Tuning a minibinder against an Rrf2 family regulator

The target is a bacterial transcriptional regulator of the Rrf2 family. The site is a mostly helical surface with adjoining loops, where hydrophobic and glycine-rich patches lie among acidic and basic side chains.

Target sequence: MHLTRFSDISLRALMLLSSTDGGRVSTAELARRLHVSRDHLMKSLQALADLGLVEGTRGRGGGFTLAEGGAGMRLGTLVRALEPNVALAECFLPASTCPLTGHCRLAGALEDAAEAFFAALDRHTIADLRPESRTLVQLGGNRVGPHH

Starting binder, a 94-residue miniprotein: MLKRKDIDLKKGRRARVYYTEDGDVVYVEFIVDGTKVVLDARPERDPRNPNIMRVDMYFEVNGRRYFLDIWAWTKDGEIKALAIIIVESYYRRR

Here is the predicted structure of the unmutated complex.
């Protein structure tokens, strides 16, 4: 199991924004730091804005900030929002052709494992994942936020 | 008296949350699988950040099981940011 590229971009964007001391980061700067296309990044930022986690401003000096309190979202909640169709096996998918669908003890065990996976993620918030200062240098090469 | 907030969800869905003067969501109303659902929420505050409120619960509609997860950031009794996640559980517990 691994997260989609969409979720990976979304999580990385949140980590960068959560490391900012309230600073606004332009879409171009986020795309540069994350090494992703603007198109993919904008899809992620729109989804995060729809969740109330980021705020965008147009025009000169525009960009994105982490919404107040947004770093407090638990990871399990965030991953559920970004990956609504995450399944541990094909029998979890809506189009499953497994003849045991609905009757399988393996499916029950996998559901228990999925619940444990999200419970473990929920022990962490977005803020808990903020990179250390030297990691931020590697991610972007510069300080994030409004200060130099 | 409960405060009310309407929110647009993905895929054209809407939800209505009812919350207390302290920002605790106690009722959630939405449509899923063609059925109007009204749930008694059980809000809890994050012990590390009391401004963070969460609801997570299972519910059933038409024999299908769902998981509701609500995250809210509150301040001064107002909900400042709100995420509502409704996903179908692929298996029903018996």
């Amino acid at each position: 199991m691994h997260l989609t590229r969409f979720s990976d971009i979304s999580l990385r964007a949140l980590m960068l924004l959560s490391s900012t001391d309230g600073g606004r980061v332009s879409t171009a700067e986020l795309a540069r730091r994350l090494h992703v296309s603007r198109d993919h990044l904008m899809k992620s930022l729109q989804a995060l804005a729809d969740l109330g986690l980021v705020e965008g401003t147009r025009g000169r000096g525009g960009g994105f900030t982490l919404a107040e309190g947004g770093a407090g979202m638990r990871l399990g909640t965030l991953v559920r929002a970004l990956e609504p169709n995450v399944a541990l096996a094909e029998c979890f998918l809506p189009a499953s052709t497994c003849p045991l669908t609905g009757h399988c003890r393996l499916a029950g065990a996998l559901e228990d494992a999925a619940e444990a996976f999200f419970a473990a993620l929920d022990r962490h918030t977005i803020a808990d994942l903020r990179p250390e200062s030297r990691t931020l240098v590697q991610l972007g090469g510069n300080r994030v936020g409004p200060h130099h | 008296m409960l405060k009310r907030k309407d929110i647009d969800l993905k895929k054209g869905r809407r939800a209505r949350v009812y919350y207390t003067e302290d920002g605790d969501v106690v009722y959630v109303e939405f449509i899923v699988d063609g059925t109007k659902v009204v749930l008694d929420a059980r809000p809890e505050r994050d012990p590390r950040n009391p401004n963070i409120m969460r609801v997570d619960m299972y519910f059933e509609v038409n024999g299908r099981r769902y998981f509701l997860d609500i995250w809210a950031w509150t301040k001064d009794g107002e909900i400042k940011a709100l995420a509502i996640i409704i996903v179908e559980s692929y298996y029903r517990r018996r």

All structures here are models, and every effect on binding is computed from a predicted interface rather than measured.

The binder approaches with strands 5, 6 and 7 and nearby loops. Its Trp71 lies over target residues Gly69 to Met73, its Phe67 and Ile85 rest against target Arg80, and its Tyr90 and Tyr91 meet target Phe92. Salt bridges and hydrogen bonds surround these contacts. Mutations are always in the binder, and each mutant is compared with the baseline, the best design up to that point.

The predicted effect of Ala81Asn on binding is neutral. Binder Ala81, on strand 7, only grazes target Gly52. Asparagine sits against that glycine and hydrogen-bonds to the target backbone at Gly52 and Glu68, while binder Tyr91 loses contact with target Ala107. An amide suits exposed backbone, but the new bonds may only repay the cost of displacing water. The baseline stays.

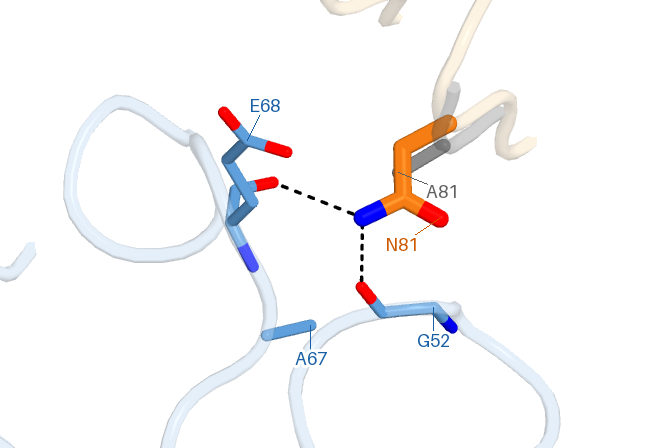
Ala81Asn beside target Gly52, Ala67 and Glu68, with the old side chain gray, the new one orange and target residues blue, as in all the close-ups. Here and below, any dashes link polar atoms that lie close in one sampled model; only those that persist from model to model count as bonds in the text.

Predicted affinity after Arg48Lys is essentially unchanged. The loop arginine forms a salt bridge with target Asp128, whereas the shorter lysine finds no lasting partner. The bridge from binder Arg65 to target Glu111 also goes. Neither pair seems to contribute much, and the mutation is not kept.

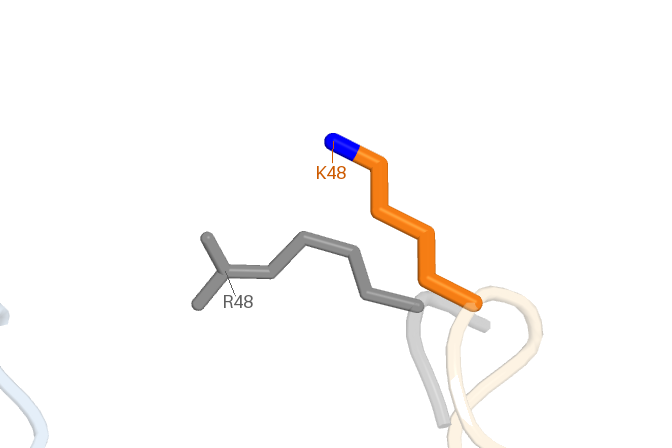
Arg48Lys, with the old binder superposed on the new pose and no target residue near enough to draw.

When Ser89Val is evaluated, it hurts predicted binding. This loop serine hydrogen-bonds to target Glu111. The mutant cannot be placed reliably on the target, so its contacts are unknown, but valine has no hydroxyl to offer and would put a branched hydrophobic group beside a carboxylate. Ser89 stays.

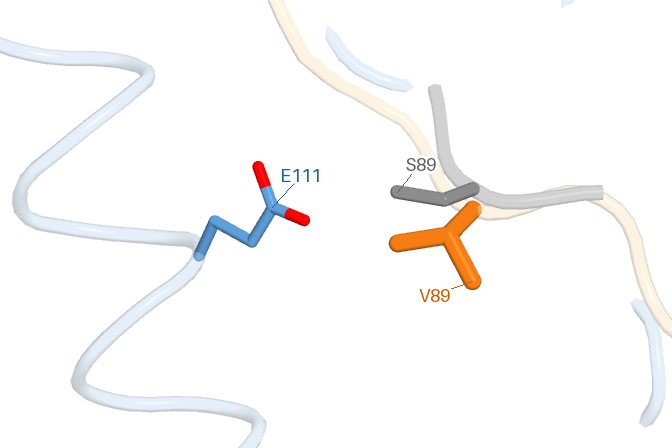
Ser89Val near target Glu111, with the mutant superposed on the earlier design's pose.

As far as modelled binding goes, Lys75Met is detrimental. Lys75, on strand 6, forms a salt bridge with target Glu68. Methionine has a similar reach without the charge, and the mutant's docking is uncertain. The charge is probably what matters here, and the lysine is retained.

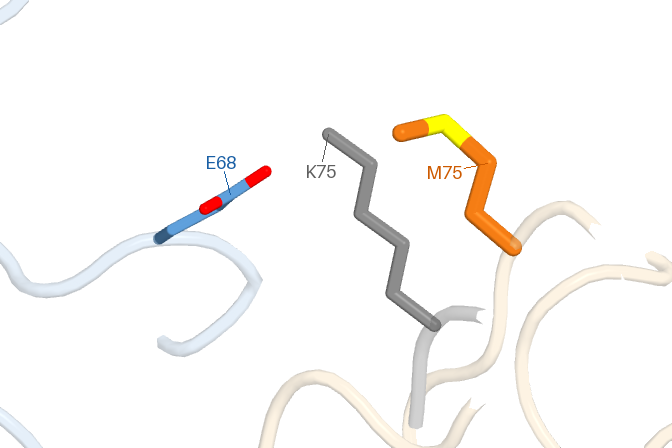
Lys75Met with target Glu68.

Together, Asp46Glu and Ile85Met reduce predicted binding. In the baseline, loop residue Asp46 pairs with target Arg74, and Ile85 on strand 7 lies against target Arg80 and Ala81. One mutation lengthens an acid and the other exchanges a branched side chain for a flexible one. With no dependable model of the complex, neither can be singled out, and both are dropped.

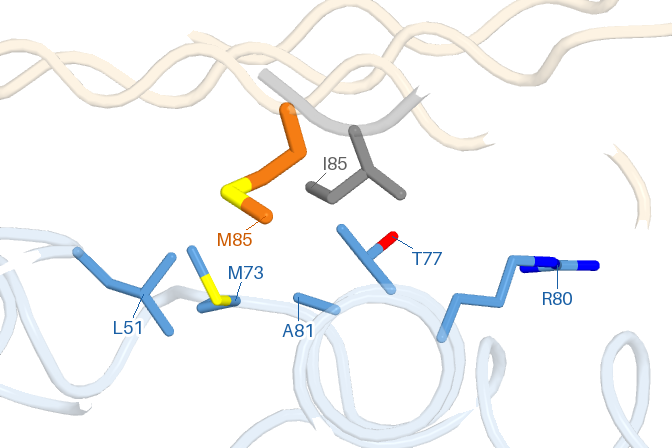
Ile85Met, from the double mutant, among target Leu51, Met73, Thr77, Arg80 and Ala81.

Computed affinity after Arg48Tyr with Tyr91Trp is lower. The first removes the charge facing target Asp128. The second enlarges a loop aromatic that rests against target Phe92, Ala107 and Glu111. No trustworthy binding mode emerges. Since Arg48Lys gave up its salt bridge harmlessly, added bulk at either position is a likelier cause than that lost bridge. The pair is discarded.

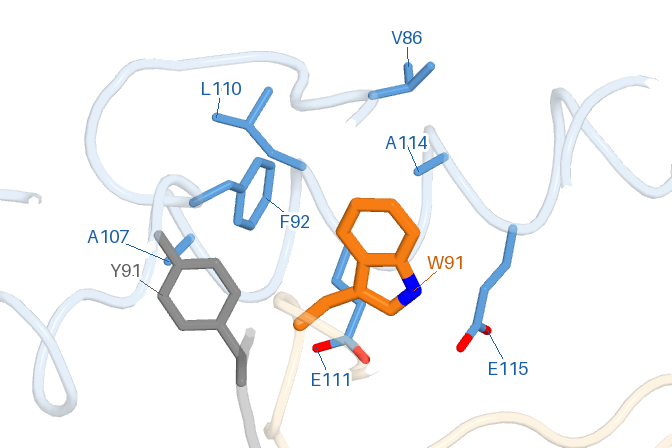
Tyr91Trp superposed on the earlier design's pose, amid target residues including Phe92, Ala107 and Glu111.

The combination of Ala81Asn and Ala83Val helps predicted binding. Asn81 again hydrogen-bonds to the backbone of target Gly52. Further along strand 7, Ala83 only brushes target Leu51 and Met73, while valine makes proper contact with Met73. Binder Ile85 also gains target Thr77, and binder Tyr91 again leaves target Ala107. Valine favors strands and plausibly fills spare hydrophobic space. Because Ala81Asn alone was neutral, the gain seems to need Val83, although whether it also needs Asn81 is untested. Both enter the new baseline.

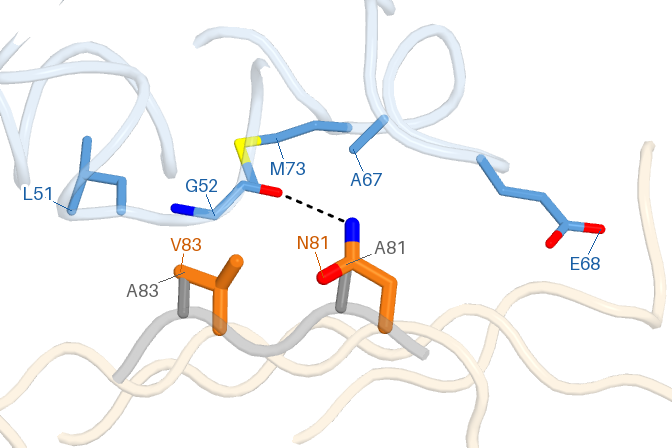
Ala83Val and Ala81Asn with target Leu51, Gly52, Ala67, Glu68 and Met73.

For modelled binding, Tyr91Phe is neutral. In this baseline the tyrosine touches target Glu111 and Ala114, and phenylalanine keeps only Glu111. Elsewhere, binder Arg65 pairs with target Glu115 and binder Arg93 reaches target Thr101. The hydroxyl appears dispensable, but removing it gains nothing, so Tyr91 remains.

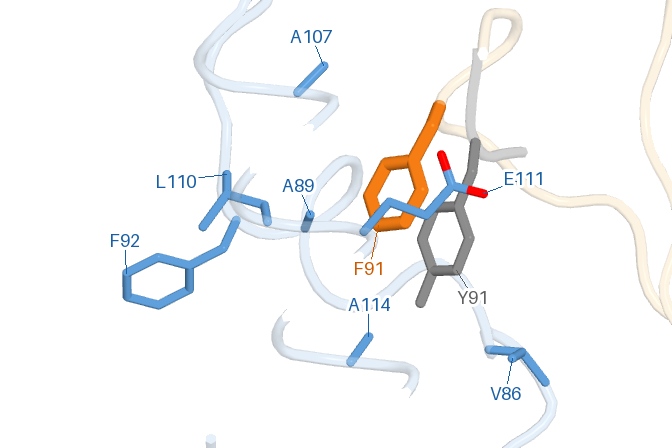
Tyr91Phe among target residues including Phe92, Ala107, Glu111 and Ala114.

The computed effect of Ile85Met on its own is a reduction in binding. Isoleucine contacts target Thr77 and Ala81. Methionine keeps these and adds target Arg80, and binder Asp46 forms a salt bridge with target Arg74, so the contacts do not explain the loss. Perhaps a rigid, beta-branched residue supports the strand better and costs less to immobilize. This mutation could also account for the earlier result with Asp46Glu, though the baseline differed. Ile85 stays.

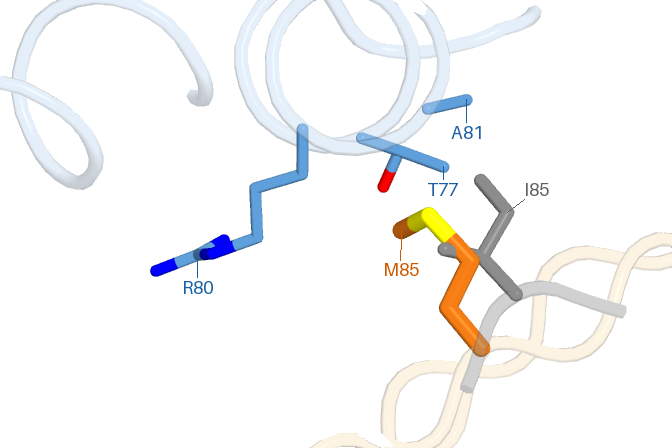
Ile85Met against target Thr77, Arg80 and Ala81.

Predicted affinity after Arg65Glu with Asp69Trp is reduced. Both positions are on strand 6. Arg65 only skims target Glu115, but Asp69 sits against target Thr77, hydrogen-bonds to it and forms a salt bridge with target Arg80. The mutant's placement is unreliable. Glutamate could be repelled by the target's acids, and tryptophan would replace a small, well-paired charge with a large ring. Either could be responsible, and neither is kept.

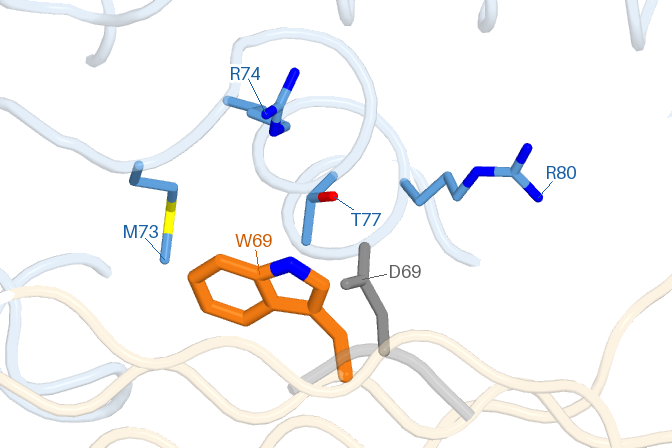
Asp69Trp, from the double mutant, with target Met73, Arg74, Thr77 and Arg80.

Tyr91His neither helps nor hurts predicted binding. The tyrosine's contacts with target Glu111 and Ala114 vanish, and the smaller, more polar histidine makes no persistent ones. The binder shifts on the target, and its Ser89 hydrogen-bonds to target Glu111, which may compensate. Position 91 seems not to be an essential anchor. The baseline holds.

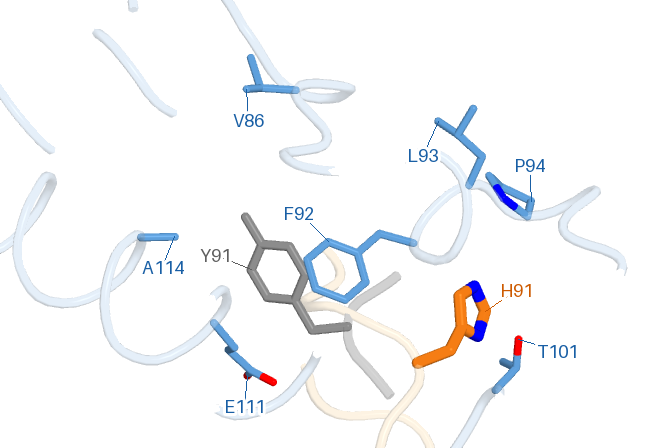
Tyr91His with surrounding target residues, including Phe92, Glu111 and Ala114.

In the prediction, Asp69Asn with Ile85Arg is strongly detrimental. Asparagine removes the negative charge that pairs with target Arg80. Arginine puts a long cation close to that same residue, where isoleucine had fitted against target Thr77 and Ala81. The complex cannot be modelled with confidence. Trading attraction for repulsion around Arg80 is a reasonable explanation, as is losing the isoleucine's fit, but the mutations' shares cannot be separated. Both are rejected.

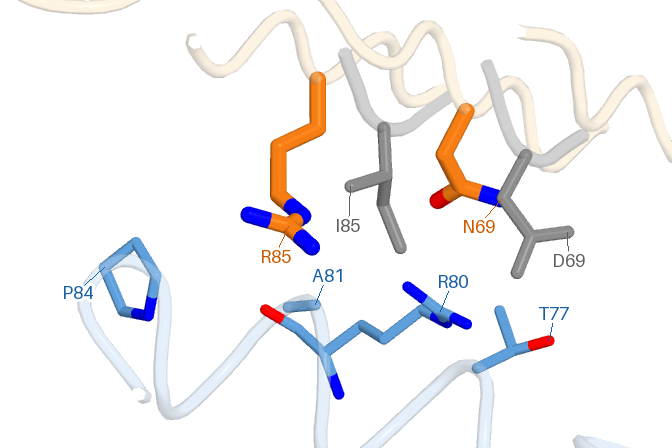
Ile85Arg and Asp69Asn with target Thr77, Arg80, Ala81 and Pro84.

The effect of Arg94Tyr on computed binding is neutral. The binder's C-terminal arginine has no stable partner, whereas tyrosine leans on target Thr101. Binder Tyr58 and Arg65 also gain contacts with target Glu115. A contact made by a presumably mobile chain end may be worth little, and the mutation is left behind.

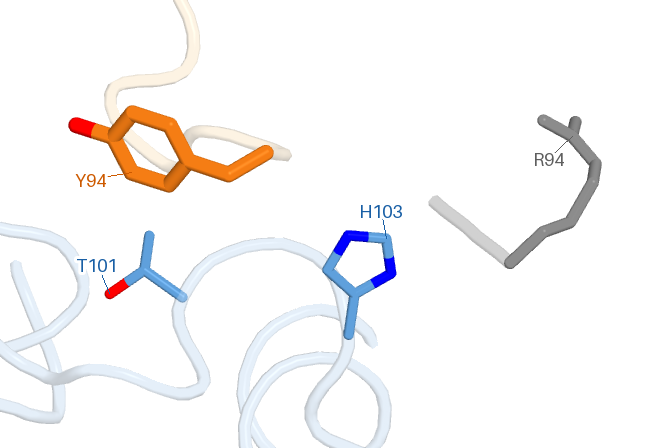
Arg94Tyr near target Thr101 and His103, with the old binder superposed on the new pose.

Expected affinity after Asp56Lys is improved. The aspartate on strand 5 makes no sustained contact with the target, while lysine reaches target Asp122 and forms a salt bridge. Binder Asp46 also pairs with target Arg74, although binder Arg48 comes close to that like charge and binder Trp71 loses target Gly72. The gain probably comes from replacing an unpartnered acid with a base long enough to meet the target's carboxylate. Lys56 joins the baseline.

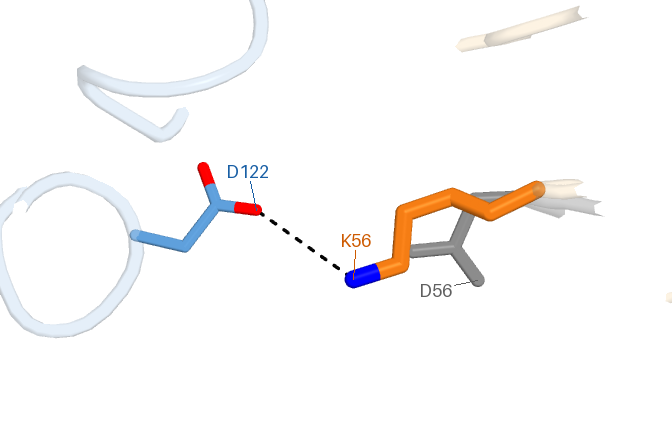
Asp56Lys with target Asp122.

Arg92Leu neither raises nor lowers modelled binding. The loop arginine lies against target Gly102, and leucine has no regular contact. Meanwhile binder Tyr90 picks up target Val86 and Ala87. Either these changes offset each other or this part of the tail matters little. Arg92 is retained.

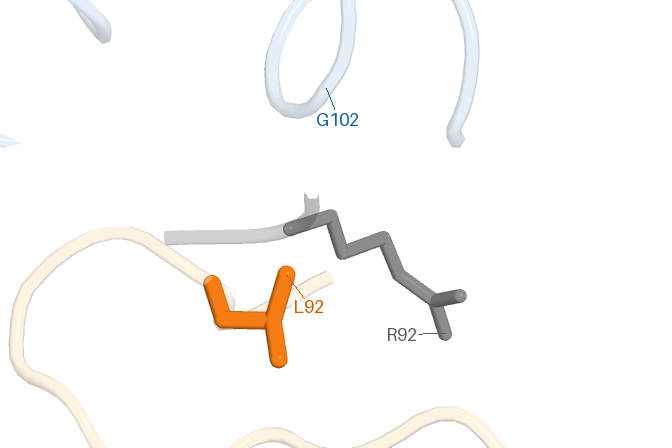
Arg92Leu with target Gly102.

As far as predicted binding goes, Arg54Leu is strongly beneficial. Arg54, on strand 5, hydrogen-bonds to target Thr77 and pairs with target Asp122, but it also presses against target Arg74, a like charge. Leucine gives up the polar bonds and keeps the contact with Arg74, whose aliphatic stem can suit a hydrophobic neighbor. Binder Lys56 now hydrogen-bonds to Thr77, and although this brings it near target Arg80, binder Asp69 forms a salt bridge with that arginine. Contacts from binder Trp71 to target Gly70 and from binder Val87 to target Pro84 are lost. The likely explanation is that repulsion is relieved while Lys56 covers the old arginine's useful roles, so the benefit may depend on having Lys56 in place. Leu54 is kept.

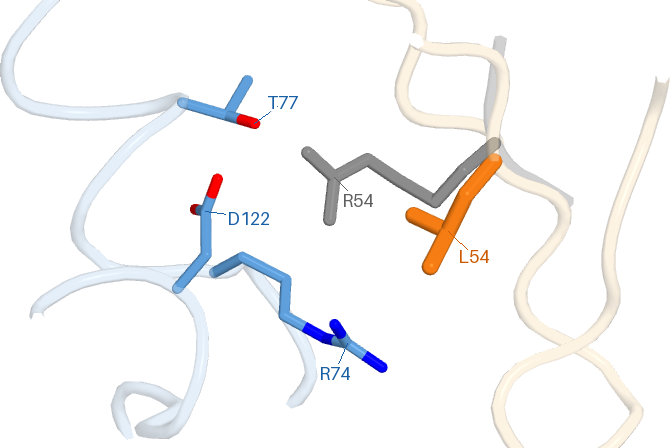
Arg54Leu with target Arg74, Thr77 and Asp122.

This mutant is the best design of the run. It carries Arg54Leu, Asp56Lys, Ala81Asn and Ala83Val, has a confidently modelled interface, and is predicted to bind far better than the starting binder.

Final sequence: MLKRKDIDLKKGRRARVYYTEDGDVVYVEFIVDGTKVVLDARPERDPRNPNIMLVKMYFEVNGRRYFLDIWAWTKDGEIKNLVIIIVESYYRRR

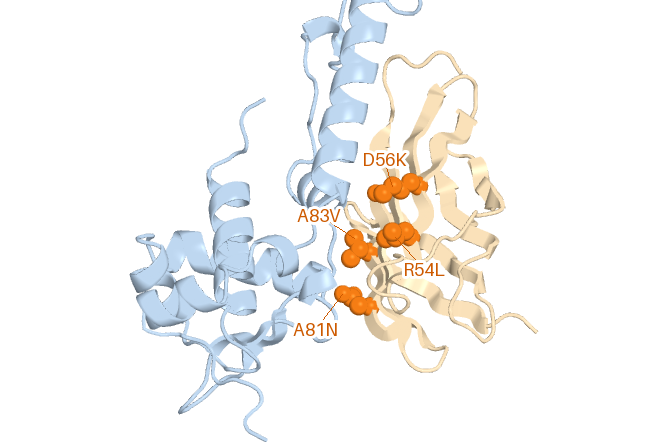
The final complex, with the target pale blue, the binder pale orange and the side chains that differ from the start shown as orange spheres.

The predictions favor a binder whose strands carry the interface and match the target's charges locally. They favor an uncharged, hydrophobic residue at binder position 54 against target Arg74, and a lysine at 56 reaching target Asp122 and Thr77. Valine at 83 suits target Leu51 and Met73, with Asn81 alongside bonding to the target backbone, and isoleucine does better than methionine at 85. Binder Lys75 and Ser89 are worth keeping as partners for target Glu68 and Glu111. So, probably, is Asp69 opposite target Arg80, though it was changed only in double mutants. Binder Tyr58, Phe67, Trp71 and Trp73 provide aromatic contacts in the final model, but were never varied.

The models argue against placing a cation against target Arg74, against hydrophobic replacements at binder positions 75 and 89 and, less certainly, against a cation at 85 or larger rings at 69 and 91. Modest changes at 48 and 91, and the substitutions tried at 92 and 94, make little predicted difference. Extra contacts alone are a poor guide on this surface, where the largest predicted gain comes with giving up polar bonds and removing a like-charge encounter.